Researcher: The surface this nanobody covers lies on the BFN domain of rice bifunctional nuclease 1 and is made mostly of strands, along with an acidic loop and a pair of helical arginines.

The target sequence is: CVQNNPRVLRLRDSAPHHAIVLKMEDGSDLLLPIIVMETPSIMLLAALRNIRIPRPTIYNVVKEMTERMGYAVRLVRITEMVHDAYYSRLYLAKIGNEEETISLDLKPSDAINIAFRCKVPIQVNRRIAYNNGLKV

The starting nanobody is: EVQLVESGGRLVRTGGSLRLSCAASGDASSIVLYGWFRQAPGKEREVVAEIERYATSGWHADFVKGRFTISRDNAKNTVYLQMNSLKPEDTAVYYCAAITPYSDNNTYDHWGQGTQVTVSS

In silico complex, binder last:
Amino acid sequence: CVQNNPRVLRLRDSAPHHAIVLKMEDGSDLLLPIIVMETPSIMLLAALRNIRIPRPTIYNVVKEMTERMGYAVRLVRITEMVHDAYYSRLYLAKIGNEEETISLDLKPSDAINIAFRCKVPIQVNRRIAYNNGLKV
Amino acid sequence: EVQLVESGGRLVRTGGSLRLSCAASGDASSIVLYGWFRQAPGKEREVVAEIERYATSGWHADFVKGRFTISRDNAKNTVYLQMNSLKPEDTAVYYCAAITPYSDNNTYDHWGQGTQVTVSS
Repeated sequence: CVQNNPRVLRLRDSAPHHAIVLKMEDGSDLLLPIIVMETPSIMLLAALRNIRIPRPTIYNVVKEMTERMGYAVRLVRITEMVHDAYYSRLYLAKIGNEEETISLDLKPSDAINIAFRCKVPIQVNRRIAYNNGLKV
Repeated sequence: EVQLVESGGRLVRTGGSLRLSCAASGDASSIVLYGWFRQAPGKEREVVAEIERYATSGWHADFVKGRFTISRDNAKNTVYLQMNSLKPEDTAVYYCAAITPYSDNNTYDHWGQGTQVTVSS
């Protein structure tokens, strides 16, 4: 499936800051950098590089736990920016009944880690992308 | 399946106020983003305002900023458009629209039938 809200995941390790960079795939060519904590950035980098970690990460646990409870992750959306902090929502649907949807508030770094492992889209509210995105 | 039904459109005079409502039914809990659009005769449909299902505030187009306010009541699965300081240029059919997790390409694919707003001089 082709998504209009692109996923570009890039770890940038510059002490003291880490960023996940999302590239919009809607033709705008915007990059949205999200400043994140070190641990989620390292966990995402490992997943991006397909580095095997011997023990399950908390993000793998979340994926497995929700599936065993009858829900699958369907989508992450970056929904707001308030006081220079981005907010995101994790959307899940009941397995076998995709119309039954629940959601959770999560920090973008955690939501992105989960979405990548679940192989689901990461969407950005169009207004956030336009207002905060950087042209390449 | 999501159904959207707008209400509240009517004739008002310039400077007046009006509140539109959009009731979502069916699988309304799946809605992630609501939008209000309008279409005047002979013009293309244009976005007026948008709000994320759990956001504290919405986005408003520049031509209505300060005059219109979008809001939501998730308990009632209803989104509102408060329209103040109405001008004849605001005359249009107003549409409620929504995005769900199943909407490919982040595109509004659920639409109401529209409600007519007419602003007289």

How do they meet?

Modeller: The structures are computed, and every verdict on binding comes from assessing their interfaces, not from measurement. Numbering runs sequentially along each chain, not by an antibody scheme. Binder V32, E52 and N106, one from each CDR, converge on target R77. CDR2 also reaches target E80, R89 and R127, while CDR3 meets target L75 and E98. Each variant is built on, and compared with, the best design so far, the incumbent.

Researcher: What happens with E50→Q, R53→F and N105→Q together?

Modeller: The combination is predicted to be severely damaging. In CDR2, E50 forms a salt bridge with target R127, whereas binder R53 and N105 only graze the target. The variant has no reliable placement. Neutralizing the acid is a plausible cause, but the three substitutions cannot be separated.

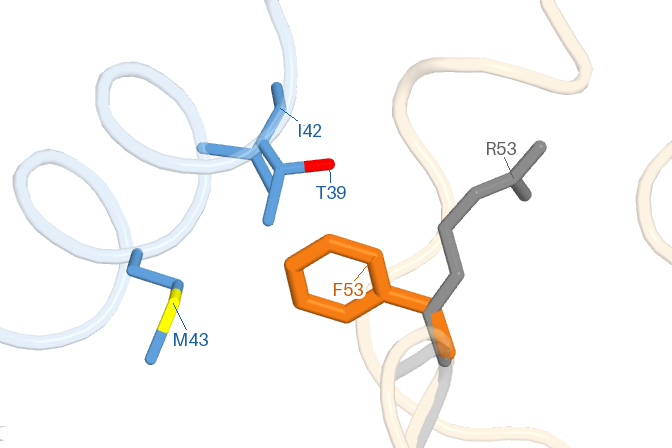
R53→F is shown with target T39, I42 and M43, the old binder overlaid on the new pose, with the old side chain gray, the new one orange and target residues blue. Dashes in these pictures mark polar contacts in a single prediction; some don't hold up in repeat predictions, and the text doesn't count them.

Researcher: What about V32→I, Y54→G and Y102→H?

Modeller: These are predicted to be tolerated, leaving the incumbent in place. I32 rests against target R77 and Y91, as valine does. G54 gives up most contact with target R89, and H102 loses the tyrosine's hydrogen bond to the target E98 backbone. The binder shifts, and new contacts, including its R53 against target Y91, may compensate.

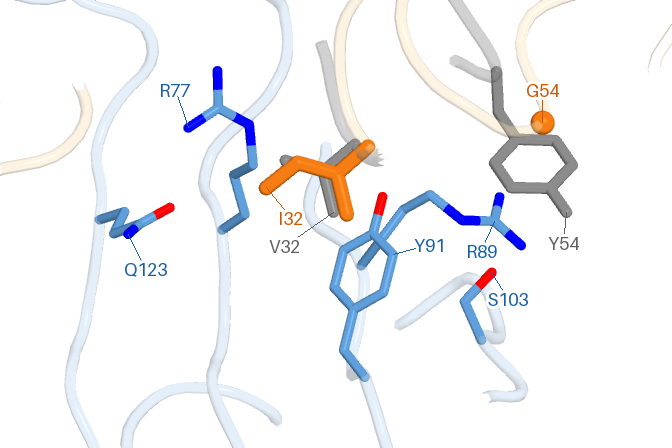
V32→I and Y54→G are shown with target R77, R89 and Y91.

Researcher: And Y54→F, T100→S and T107→D?

Modeller: This set is predicted to be slightly advantageous and becomes the incumbent. F54 keeps a ring against target R89, and position 100 has no lasting contact either way. In CDR3, D107 now brushes target R126, which also gains a salt bridge from binder E50. Extra negative charge may suit that arginine, though no single substitution can take the credit.

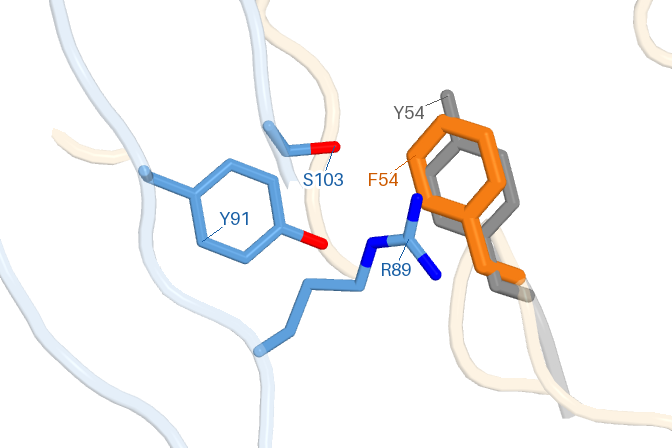
Y54→F is shown with target R89, Y91 and S103.

Researcher: How does A55→K fare?

Modeller: It is predicted to be severely damaging. A55 in CDR2 sits against target E80, so a lysine might seem a natural partner, yet the variant cannot be placed with confidence. Perhaps the long side chain lacks room, or nearby target arginines repel it.

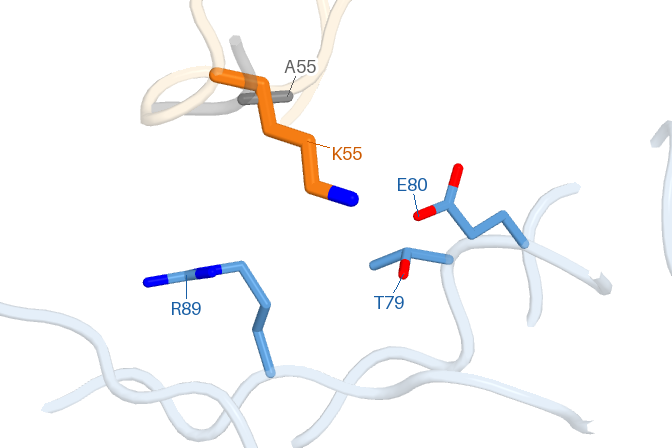
A55→K is overlaid on the new pose with target T79, E80 and R89.

Researcher: What does F54→Y do alone?

Modeller: Restoring the hydroxyl is predicted to be tolerated, with no real change, so F54 stays. Either ring lies against target R89. Elsewhere, backbone hydrogen bonds to target T101 and Q123 appear, while binder E50 loses its bridge to target R126.

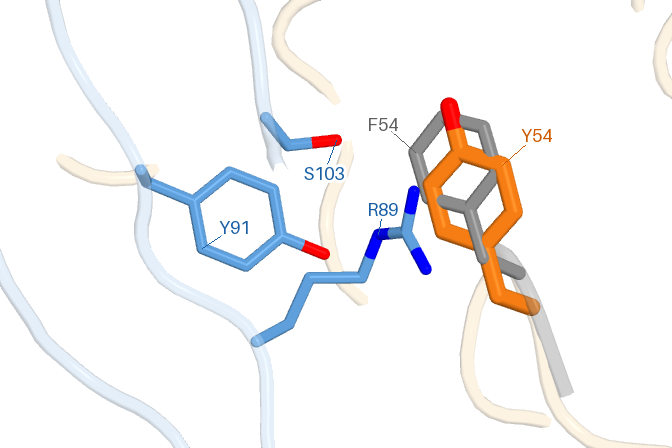
F54→Y is shown with target R89, Y91 and S103.

Researcher: And E52→Y?

Modeller: That substitution is predicted to be severely damaging. E52 in CDR2 forms a salt bridge with target R77, hydrogen bonds to target N125 and touches target T79. With tyrosine, no dependable pose emerges. A bulky neutral ring probably cannot replace a carboxylate serving two polar partners.

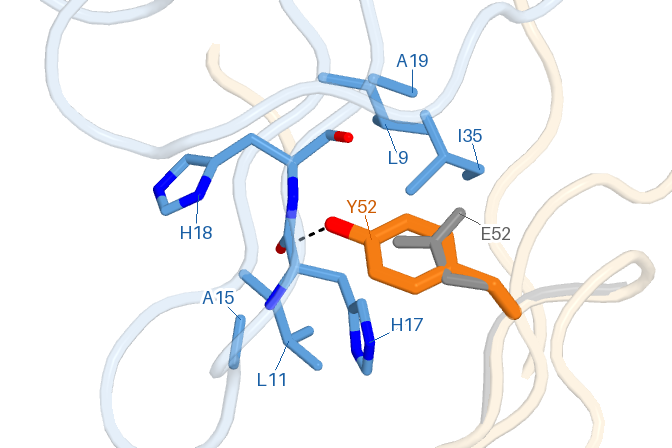
E52→Y is overlaid on the new pose with target L9, L11, H17 and H18.

Researcher: What follows from F54→G?

Modeller: Glycine is predicted to be damaging here. Contact with target R89 nearly vanishes, the binder shifts, and its A55 and P101 leave target E80 and L75. A ring against the arginine seems to steady the pose. The earlier variant containing G54 holds level, but its other differences may mask the cost.

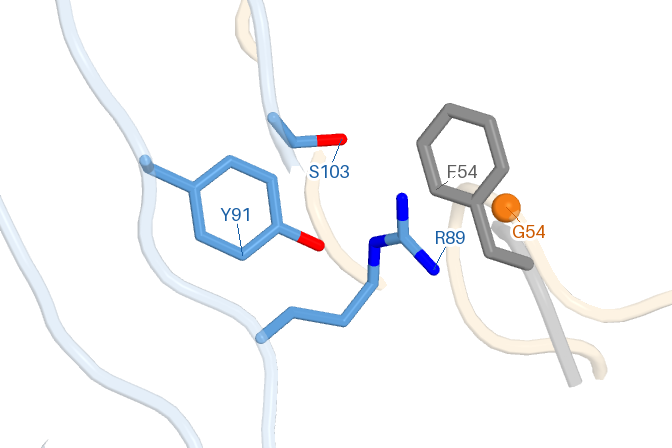
F54→G is shown with target R89, Y91 and S103.

Researcher: How about V32→K, E50→Y and W59→D?

Modeller: Together they are predicted to be damaging. In the incumbent, V32 meets target R77 and Y91, E50 pairs with target R126 and R127, and W59 leans on that same R127. The variant docks differently, with K32 on target L134, Y50 on target L31 and V136, and D59 bridging to target R10. The set apparently spoils the match to the original site, though individual blame is unclear.

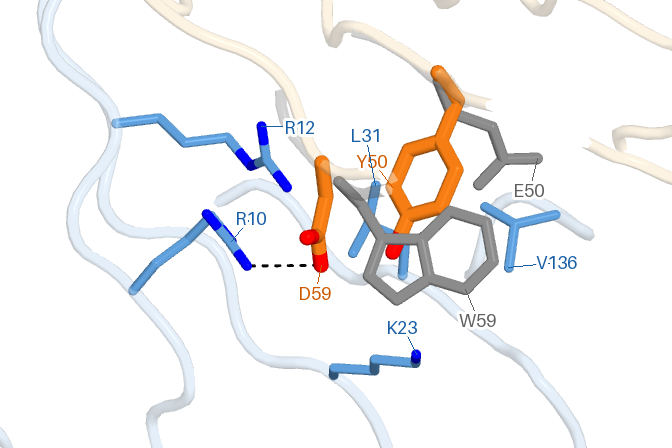
E50→Y and W59→D are overlaid on the new pose with target R10, L31 and V136.

Researcher: What of S30→T, F54→Y and S57→T?

Modeller: The trio is predicted to be tolerated, without gain, and is not kept. T30 has less contact with target T101 than serine does, Y54 touches target Y91 as well as R89, and position 57 still only skims target E80. Binder S29 gains hydrogen bonds while P101 and Y102 lose contacts, possibly an even trade.

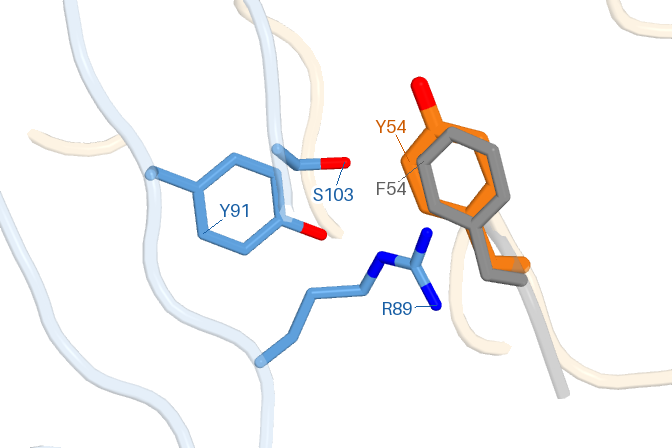
F54→Y is shown with target R89, Y91 and S103.

Researcher: And S29→Y?

Modeller: Tyrosine at this CDR1 position is predicted to be damaging. The serine hydrogen bonds to the backbone of target T101, whereas the ring lies against the target's loop residues E98 and E99. The pose moves, and binder V32 loses target Y91. A small polar side chain probably fits this strand better.

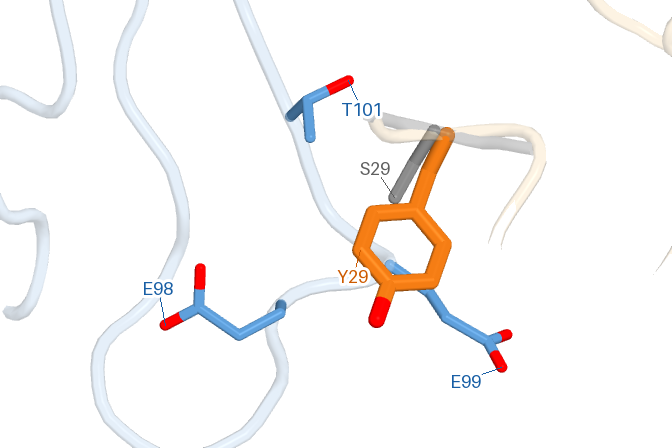
S29→Y is overlaid on the new pose with target E98, E99 and T101.

Researcher: What does I99→K do?

Modeller: It is predicted to be advantageous and is carried forward. The CDR3 isoleucine makes no consistent target contact, but lysine reaches alongside target R77 and hydrogen bonds to target Q123. The backbone of binder S103 also bonds to that glutamine. These gains apparently outweigh placing two positive charges close together.

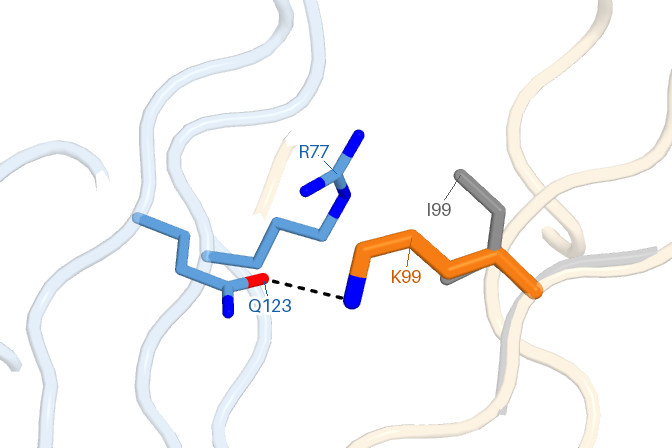
I99→K is shown with target R77 and Q123.

Researcher: And N105→G?

Modeller: Removing this CDR3 side chain is predicted to be tolerated, with the incumbent unchanged. Asparagine rests on target Q123, while glycine instead offers a backbone hydrogen bond to target R77. The side chain therefore looks dispensable.

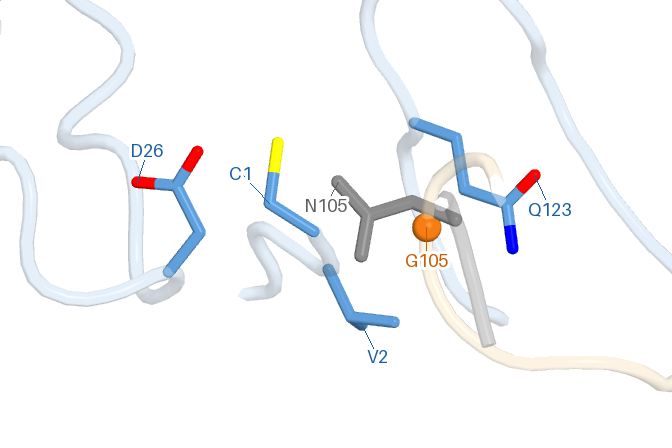
N105→G is shown with target C1, V2 and Q123.

Researcher: How does T56→S compare?

Modeller: It comes out level, so it is predicted to be tolerated but is not adopted. Threonine in CDR2 hardly meets target E80, and serine bonds to it through the binder backbone. Meanwhile binder E50 loses its bridge to target R126. An added hydrogen bond need not improve the whole interface.

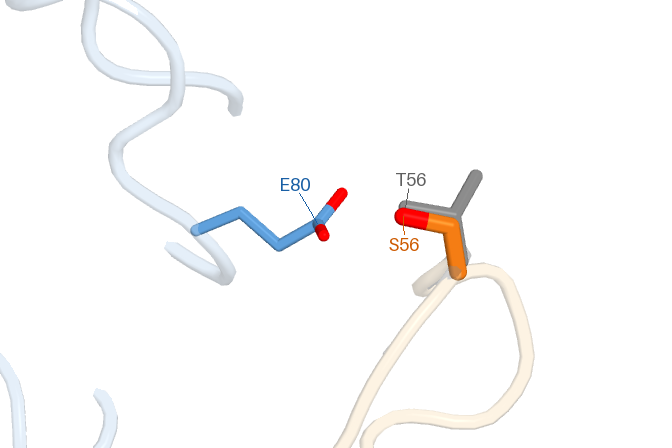
T56→S is shown with target E80.

Researcher: What about P101→V?

Modeller: Valine is predicted to be advantageous and joins the incumbent. It keeps proline's contact with target L75 and adds target Y91, suggesting that a branched hydrocarbon covers this nonpolar patch better. Other changes may contribute: target R126 swaps its salt bridge from binder E50 to D107, and binder D27 no longer holds its charge close to target E99.

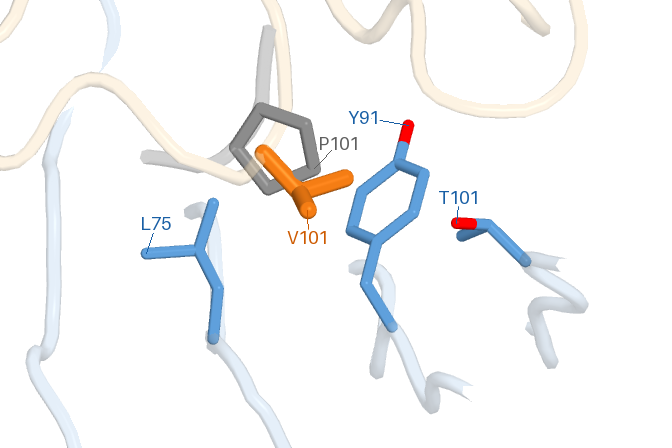
P101→V is shown with target L75, Y91 and T101.

Researcher: And L33→E?

Modeller: This CDR1 substitution is predicted to be slightly advantageous, and it is retained. Leucine scarcely reaches target R77 and N125. Glutamate forms a salt bridge with the first and a hydrogen bond with the second, echoing binder E52. A carboxylate seems the better match for this polar pair.

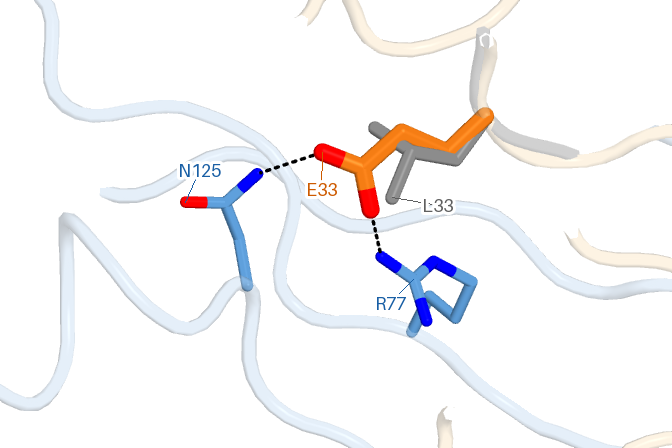
L33→E is shown with target R77 and N125.

Researcher: What happens with D104→Y?

Modeller: The swap is predicted to be tolerated, with no clear difference, so D104 remains. Aspartate only brushes target V2 and Q123, and tyrosine just the valine. Despite some new contacts elsewhere, this CDR3 position seems too peripheral to matter much.

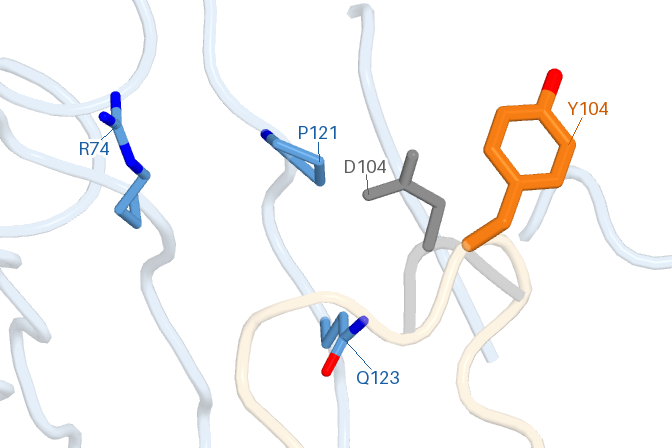
D104→Y is shown with target R74, P121 and Q123.

Researcher: And F54→Y on this incumbent?

Modeller: Again it is predicted to be tolerated, and phenylalanine stays. Tyrosine preserves the contact with target R89 and adds a hydrogen bond to target S103, while binder S29 loses some contact with target T101. The ring appears to matter more than the hydroxyl.

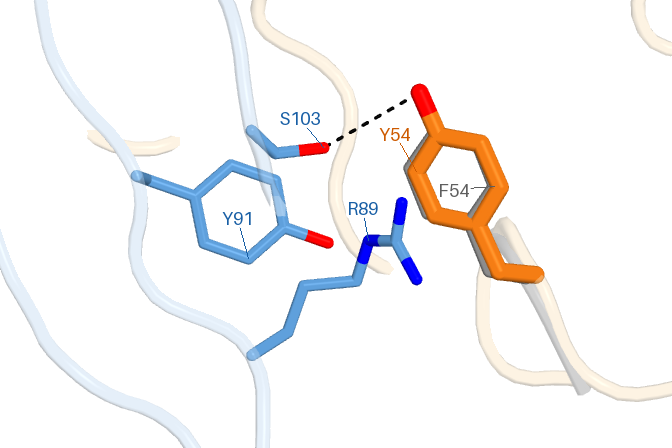
F54→Y is shown with target R89, Y91 and S103.

Researcher: Which design ranks best overall?

Modeller: The one carrying L33→E, Y54→F, I99→K, T100→S, P101→V and T107→D. It is predicted to be far better than the start, and its interface is modelled with confidence.

Its sequence is: EVQLVESGGRLVRTGGSLRLSCAASGDASSIVEYGWFRQAPGKEREVVAEIERFATSGWHADFVKGRFTISRDNAKNTVYLQMNSLKPEDTAVYYCAAKSVYSDNNDYDHWGQGTQVTVSS

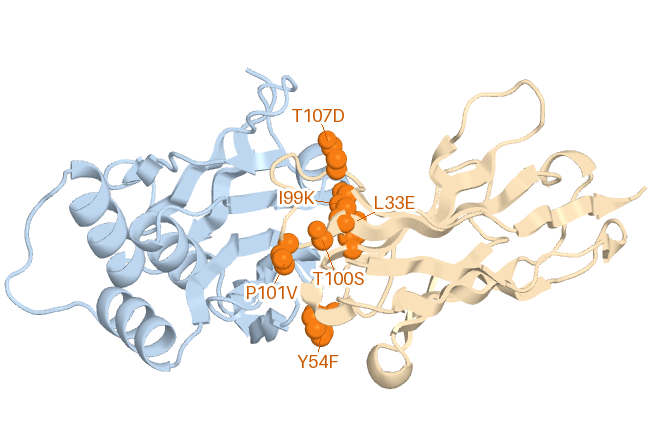
The whole final complex is shown with the target pale blue, the binder pale orange and side chains that differ from the start as orange spheres.

Researcher: What does this target want from a binder?

Modeller: The predictions favor acids at binder positions 52 and, more modestly, 33, facing target R77 and N125. They favor an aromatic ring at 54 against target R89, and valine at 101 over target L75 and Y91. Lysine is preferred to isoleucine at 99, although in the final model it only lies near target R77 and R126, so those contacts do not explain its benefit. Binder E50 and W59 at target R127, and binder V32 and N106 at target R77, also carry the interface, but no variant isolates them.

The predictions favor keeping binder positions 29 and 55 small, while 56, 104 and 105 show some latitude. They argue against tyrosine at 29 or 52, lysine at 55, simply stripping the ring from 54, and combinations that remove the acid at 50.